Biochemist: The target is a DUF1722 domain-containing protein from Bacillales, possibly just one domain: MNERRLMEQLWSREKYRVMYHSQAHYDRIRETLKENPALSDIETLIGEAVRIPPTPGSVRNAVQHMWGYFKKEADDSEKQEYLRLVEGASSGTIREKELLQFLGELAVKYSAEYLLNSTILKQPPH

The starting antibody Fv, with heavy (HC) and light (LC) chains each numbered sequentially, is: VH: EVQLVQSGAEVKKPGESLKISCKGSGYDFTFYDIGWVRQMPGKGLEWMGIIYAGYSVTRYSPSFQGQVTISADKSITTAYLQWSSLKASDTAMYYCARRDFFLGFDYWGQGTLVTVSS VL: DIVMTQTPLSSPVTLGQPASISCRSSQSVEDDNGFKRLSWLQQRPGQPPRLLIYDVSNRFSGVPDRFSGSGAGTDFTLKISRVEAEDVGVYYCMQSLRPPDTFGGGTKVEIK

Structure prediction before any mutation:
């Protein structure tokens, strides 16, 4: 497996986790991938991103992007549950892990295989 | 190195229960899925179902829904396939395989032969 | 369910000659990010299946370069440029885009 393919696979697993921590690093990695980088360059940038504490804004941004996979398929009760969890996570009354677990459950239900592969859903933070 | 090691061959009678195992090693068990594949004597491969180990959730082929139970124990990196009541038509080779998002089934167990006869 | 249809059912070949196996999917196997979830498996007599090709055309580790995959749309091909005795077995295409994952019916390659 060549190094470019490994980079693409790594990025596919990590991009929502990076976005969860930092939109700026998400954007920088996307641009770096266009420049024929070394695998170690991408690994370093991902490592930098995950050391940045997530903010309510970066969390909401990442979960909204993942929610996009379900907007057409989710029923009204699932939409209401999503909104409740997003509000609770923003206000601190609900742990961010509960929101991420809900998205994982939807990814299983609706066969969103790309999201099921994403590390942010496979191993959500505390 | 990635390995999937399955439990040994079974000779059973109709109506008996059975639980066979698939132990994965050499990788992070929760980052990959485990699928089960049946091969009846002289026949092709049939996808039975999959367990998403990171989510502890299973999905079955419609042909096998209600016929078997797929489960896993993350603490010992082991997936299971079980029947509550075997039939003679369950006589087959059963493979577990690791499912990678990009590669499909990249590593396979050695197979568990299940023979069900009166 | 995505149906995978393989032809031929059996492919007897002369040692050292090429073999070609076709697989057709009933719908696209391409995900939203451009990855094609089409793989080829080899099952030698008495052995478990093993991965040969993934993403239509990429050889898995340890697979000889006489194996090549190609395809466009819903039509895919596995080629063996020069068949060796060890290549005898049954070859399956498989899609892993959308559960249930599905296999083709298999193509038996044998030396005539």

Structural biologist: All structures and binding effects here are computed predictions, not laboratory measurements.

Biochemist: Does the candidate with leucine in place of HC Val57 and threonine in place of LC Lys36 show enhanced affinity?

Structural biologist: Yes, predicted affinity is enhanced, and this becomes the working design. The longer leucine keeps valine's contact with target Val108 and also reaches Glu105. Neither residue at LC 36 steadily touches the target, so leucine is the likelier contributor, though the mutations aren't separated.

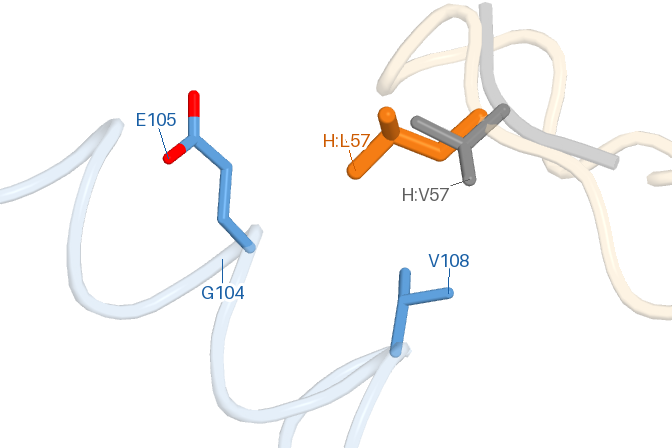
Leucine in place of HC Val57 near target Glu105 and Val108, with the old side chain gray, the new orange and the target blue. Only one of the repeated predictions is pictured each time, with dashes for its possible hydrogen bonds; the text counts only contacts that most of the models share.

Biochemist: Do histidines in place of HC Phe102 and LC Asn33 make the association less stable?

Structural biologist: No, the modelled association becomes more stable, and both carry forward. HC His102 still rests against target Gln9 and now hydrogen-bonds to Ser12. LC His33 retains target Tyr114 and adds a hydrogen bond to Tyr69. Rings with polar nitrogens seem to suit these hydroxyl-bearing neighbours.

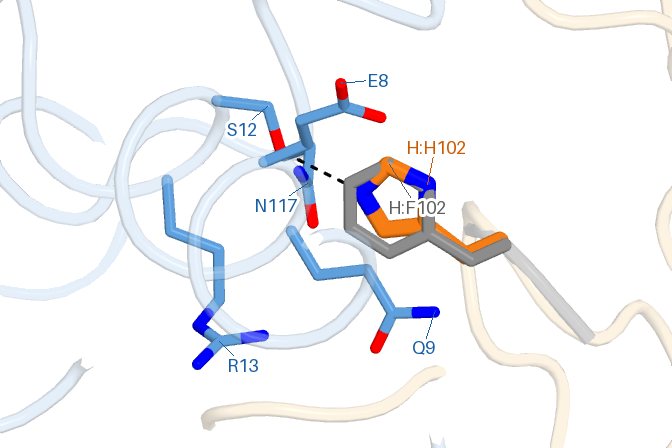
Histidine in place of HC Phe102, near target Gln9 and Ser12.

Biochemist: Should I worry that histidine in place of HC Phe31 and glutamate in place of LC Phe35 might wreck binding?

Structural biologist: Yes, binding is predicted to worsen greatly. HC His31 keeps its backbone hydrogen bond to target Lys122 but loses Gln123. LC Glu35 gives up target Tyr114 and brings negative charge near Glu8. Repulsion and lost packing may both contribute.

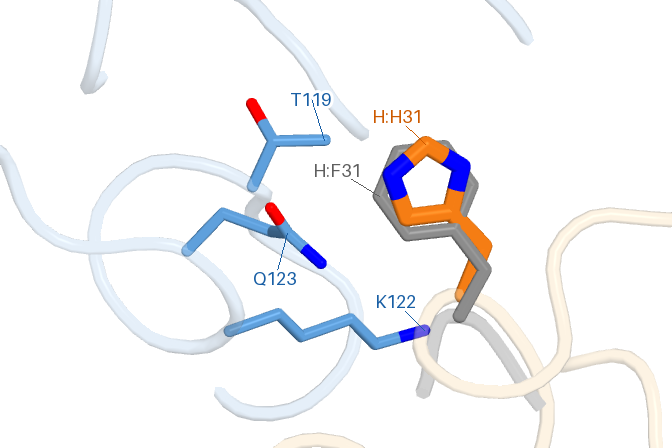
Histidine in place of HC Phe31, near target Lys122 and Gln123.

Biochemist: Do leucine in place of HC Phe101 and glutamine in place of LC Tyr54 compromise recognition?

Structural biologist: Yes, predicted recognition suffers. Leucine, in CDR-H3, still meets target Glu113, Tyr114 and Asn117. The framework tyrosine, however, lies against target Met1 and Arg5, whereas glutamine only grazes Met1. LC hydrogen bonds to target Tyr69 and Arg5 also disappear, suggesting a looser LC fit.

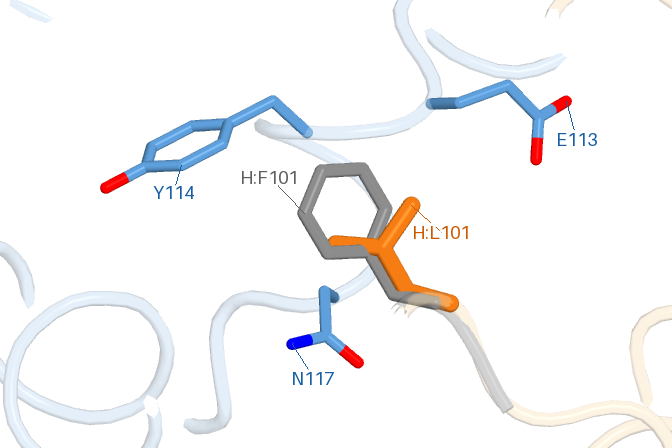
Leucine in place of HC Phe101, near target Glu113, Tyr114 and Asn117.

Biochemist: Claim: tyrosine in place of LC Asp55 beats the working design. Agree or disagree?

Structural biologist: Disagree; it is expected to bind worse. Aspartate forms a salt bridge with target Arg5, which neutral tyrosine scarcely reaches, and LC Asn58 loses that arginine too. The charge pairing probably steadies this part of CDR-L2.

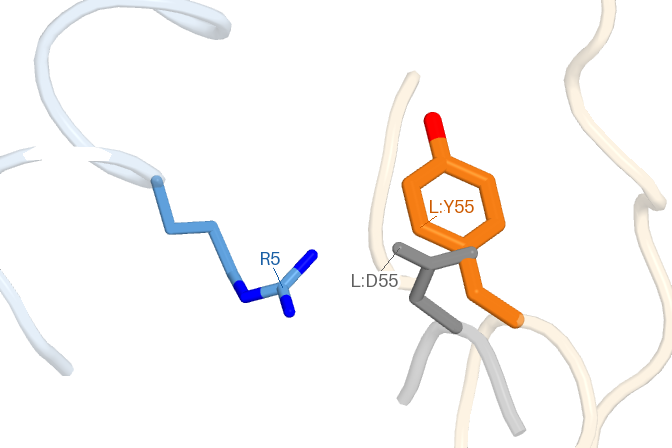
Tyrosine in place of LC Asp55, near target Arg5.

Biochemist: Do tyrosines in place of LC His33 and LC Leu97 make a better binder?

Structural biologist: No, a worse one, by prediction. LC Tyr33 preserves the contacts with target Tyr69 and Tyr114, while LC 97 only brushes target Glu113 either way. Some contacts shift elsewhere, but they don't clearly explain the decline.

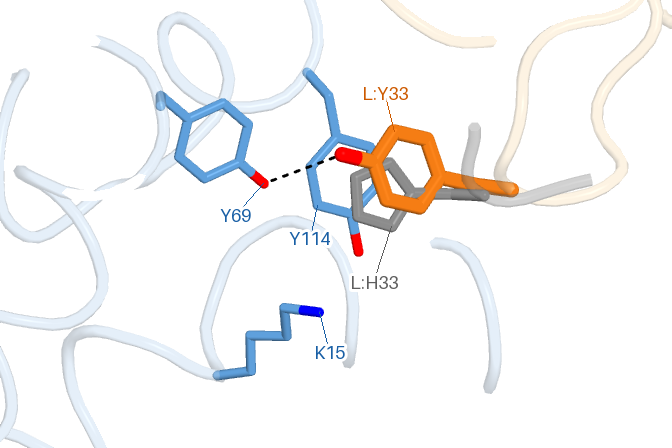
Tyrosine in place of LC His33, near target Tyr69 and Tyr114.

Biochemist: Does the candidate with aspartate in place of HC Phe31 and arginine in place of HC Tyr55 show enhanced affinity?

Structural biologist: No, computed affinity is sharply diminished. HC Tyr55 nestles among target Gly104, Leu116, Leu121 and Lys122; arginine offers only a hydrogen bond to Leu121's backbone. Aspartate likewise trades packing against target Gln123 for a hydrogen bond. Charged groups apparently substitute poorly for these broad rings.

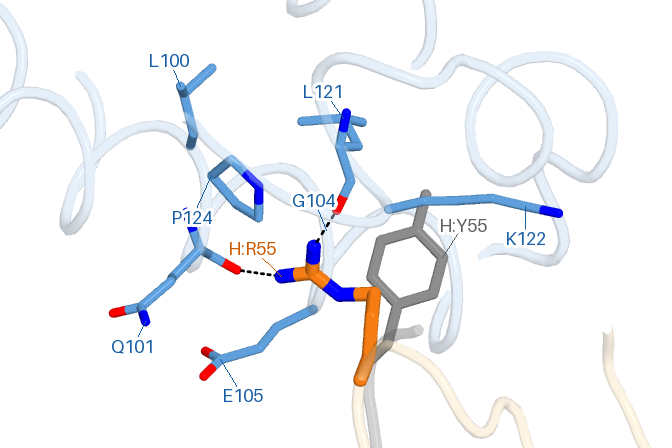
Arginine in place of HC Tyr55, near target Gly104, Leu121 and Lys122.

Biochemist: Does tyrosine in place of LC Asp101 destabilize the association?

Structural biologist: No, predicted stability is about the same, so aspartate stays. It has no steady target contact, whereas tyrosine touches and hydrogen-bonds to target Glu113. But HC Tyr52 loses its bond to that glutamate and LC Pro99 its contact, so gains and losses may cancel.

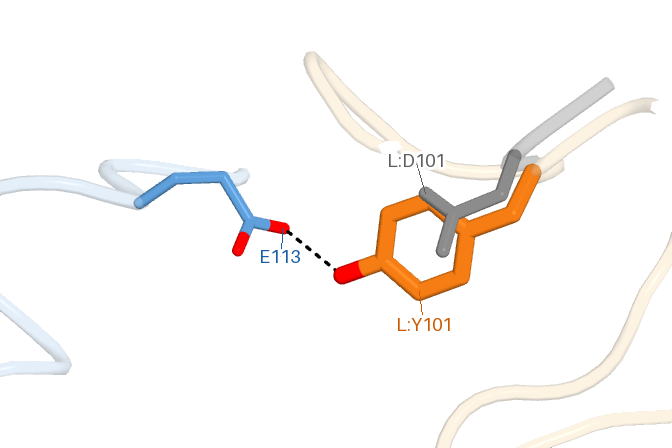
Tyrosine in place of LC Asp101, near target Glu113.

Biochemist: I'm worried leucine in place of HC Gly54 might wreck binding. Should I be?

Structural biologist: No, it is predicted to enhance binding, and it joins the working design. Glycine hardly reaches target Lys122, while leucine lies against it, plausibly along the lysine's hydrocarbon stem. Neighbouring HC Tyr55 gains target Gln101 while releasing Leu121, Lys122 and its bond to Leu116's backbone.

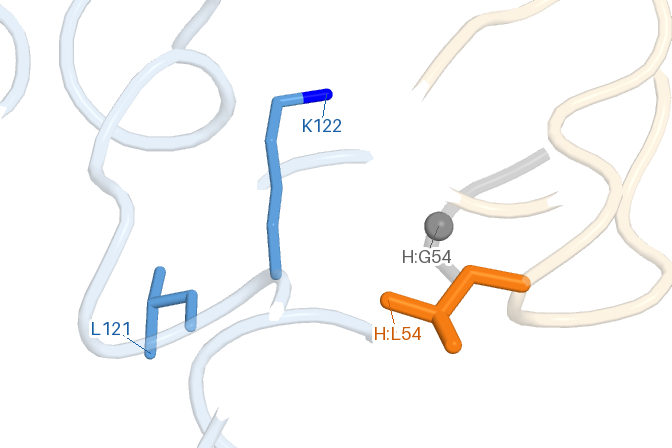
Leucine in place of HC Gly54, near target Leu121 and Lys122.

Biochemist: Do asparagine in place of LC Leu97 and tyrosine in place of LC Asp101 compromise recognition?

Structural biologist: No, modelled recognition is essentially unaffected, and neither is kept. Asparagine forfeits only a marginal touch on target Glu113. Tyrosine again engages that glutamate as LC Pro99 loses it, apparently another even exchange.

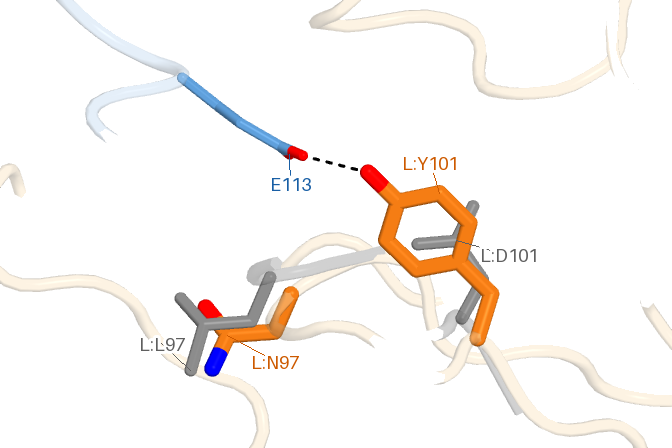
Tyrosine in place of LC Asp101 and asparagine in place of LC Leu97, near target Glu113.

Biochemist: Claim: tyrosine in place of HC Phe31, with leucine in place of LC Pro99, binds better. Agree?

Structural biologist: Disagree; predicted binding is about equal, so the working design stands. Tyrosine preserves phenylalanine's contacts with target Thr119, Lys122 and Gln123, consistent with a six-membered aromatic ring fitting here. Leucine only skims target Glu113, and LC His33 loses its bond to target Tyr69, without evident net cost.

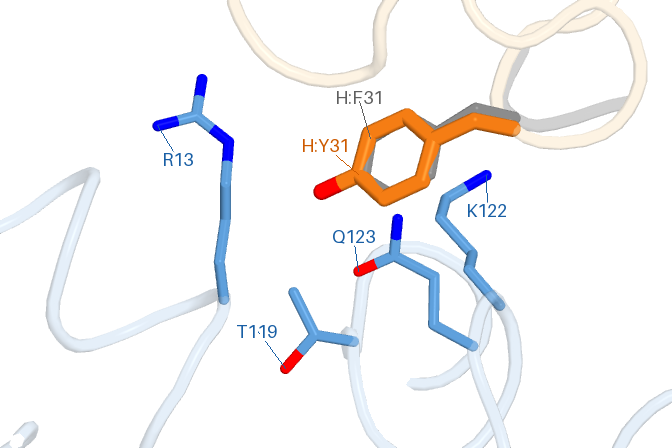
Tyrosine in place of HC Phe31, near target Thr119, Lys122 and Gln123.

Biochemist: Do methionine in place of HC Tyr52 and leucine in place of HC Tyr55 improve the binder?

Structural biologist: No, the prediction is worse, and the antibody shifts position. Methionine keeps target Leu116 but lacks tyrosine's hydrogen bond to Glu113. Both new residues leave target Val108 and meet Leu121, and HC Arg59 loses its bonds to target Val108 and Ser111. The tyrosines may together hold CDR-H2 in register.

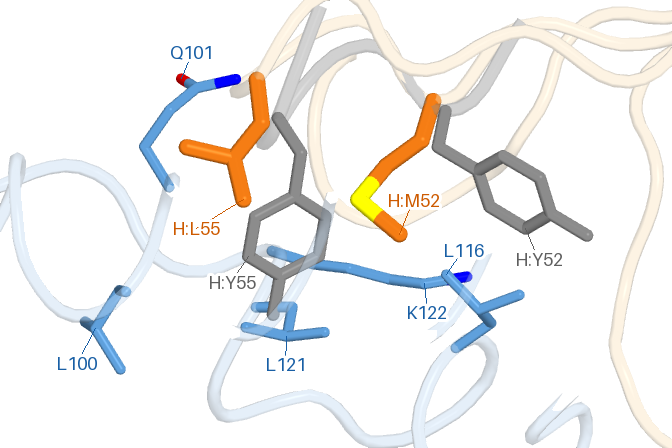
Methionine in place of HC Tyr52 and leucine in place of HC Tyr55, near target Leu116 and Leu121, with the old binder overlaid on the new pose.

Biochemist: Does the candidate with glycine in place of HC Asp33 and serine in place of LC Asn58 show enhanced affinity?

Structural biologist: No, computed affinity is comparable, and neither carries forward. HC 33 has no steady target contact either way, and serine preserves the hydrogen bond to target Arg5. Target Glu113 gains a salt bridge with LC Arg37 but loses its bond to HC Tyr52, perhaps balancing out.

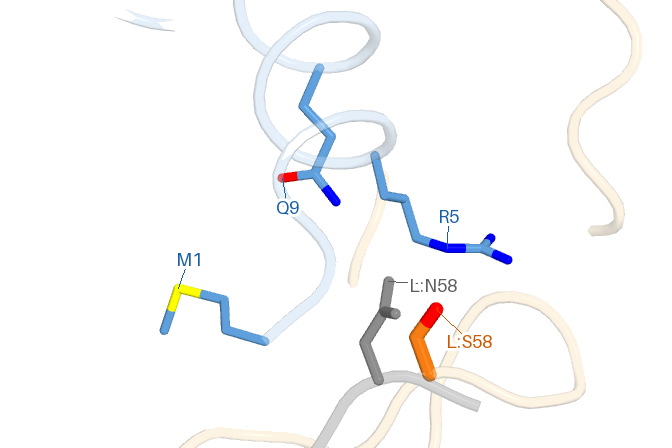
Serine in place of LC Asn58, near target Met1, Arg5 and Gln9.

Biochemist: Does serine in place of LC Asn58, alone, make the association less stable?

Structural biologist: No, predicted stability is about the same, and asparagine remains. Either small polar side chain can hydrogen-bond to target Arg5. A new bond from LC Asp55 to target Gln9 brings no clear benefit.

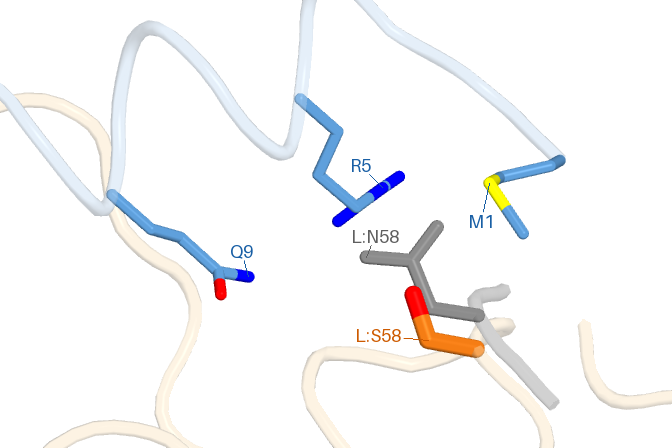
Serine in place of LC Asn58 alone, near target Arg5 and Gln9.

Biochemist: Which design is best overall?

Structural biologist: The one carrying HC Leu54, Leu57 and His102 with LC His33 and Thr36. It has a confidently modelled interface and is predicted to bind far better than the start: VH: EVQLVQSGAEVKKPGESLKISCKGSGYDFTFYDIGWVRQMPGKGLEWMGIIYALYSLTRYSPSFQGQVTISADKSITTAYLQWSSLKASDTAMYYCARRDFHLGFDYWGQGTLVTVSS VL: DIVMTQTPLSSPVTLGQPASISCRSSQSVEDDHGFTRLSWLQQRPGQPPRLLIYDVSNRFSGVPDRFSGSGAGTDFTLKISRVEAEDVGVYYCMQSLRPPDTFGGGTKVEIK

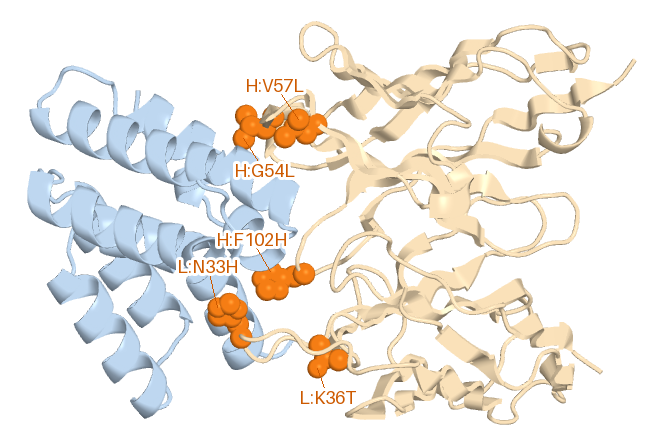
The final complex, with the target pale blue, the binder pale orange and mutated side chains as orange spheres.

Biochemist: What does this target want from a binder?

Structural biologist: The predictions favor broad HC packing: tyrosines at 52 and 55 over target Val108 and Leu116, leucines at HC 54 and 57 against target Lys122 and Val108 respectively, phenylalanine or tyrosine at HC 31 by target Gln123, and HC Phe101 by target Tyr114. Polar partners complete the interface: HC Arg99 with target Glu113, HC Arg59 with target Ser111, HC His102 with target Ser12, LC His33 with target Tyr69, and asparagine or serine at LC 58 with target Arg5.

They disfavor trading LC Asp55's charge for a bulky ring. Judging from paired mutations, they also argue against an acid near target Glu8 and against swapping interface aromatics for charged or smaller side chains. Extra contacts to target Glu113 tend to displace existing ones, with no predicted gain.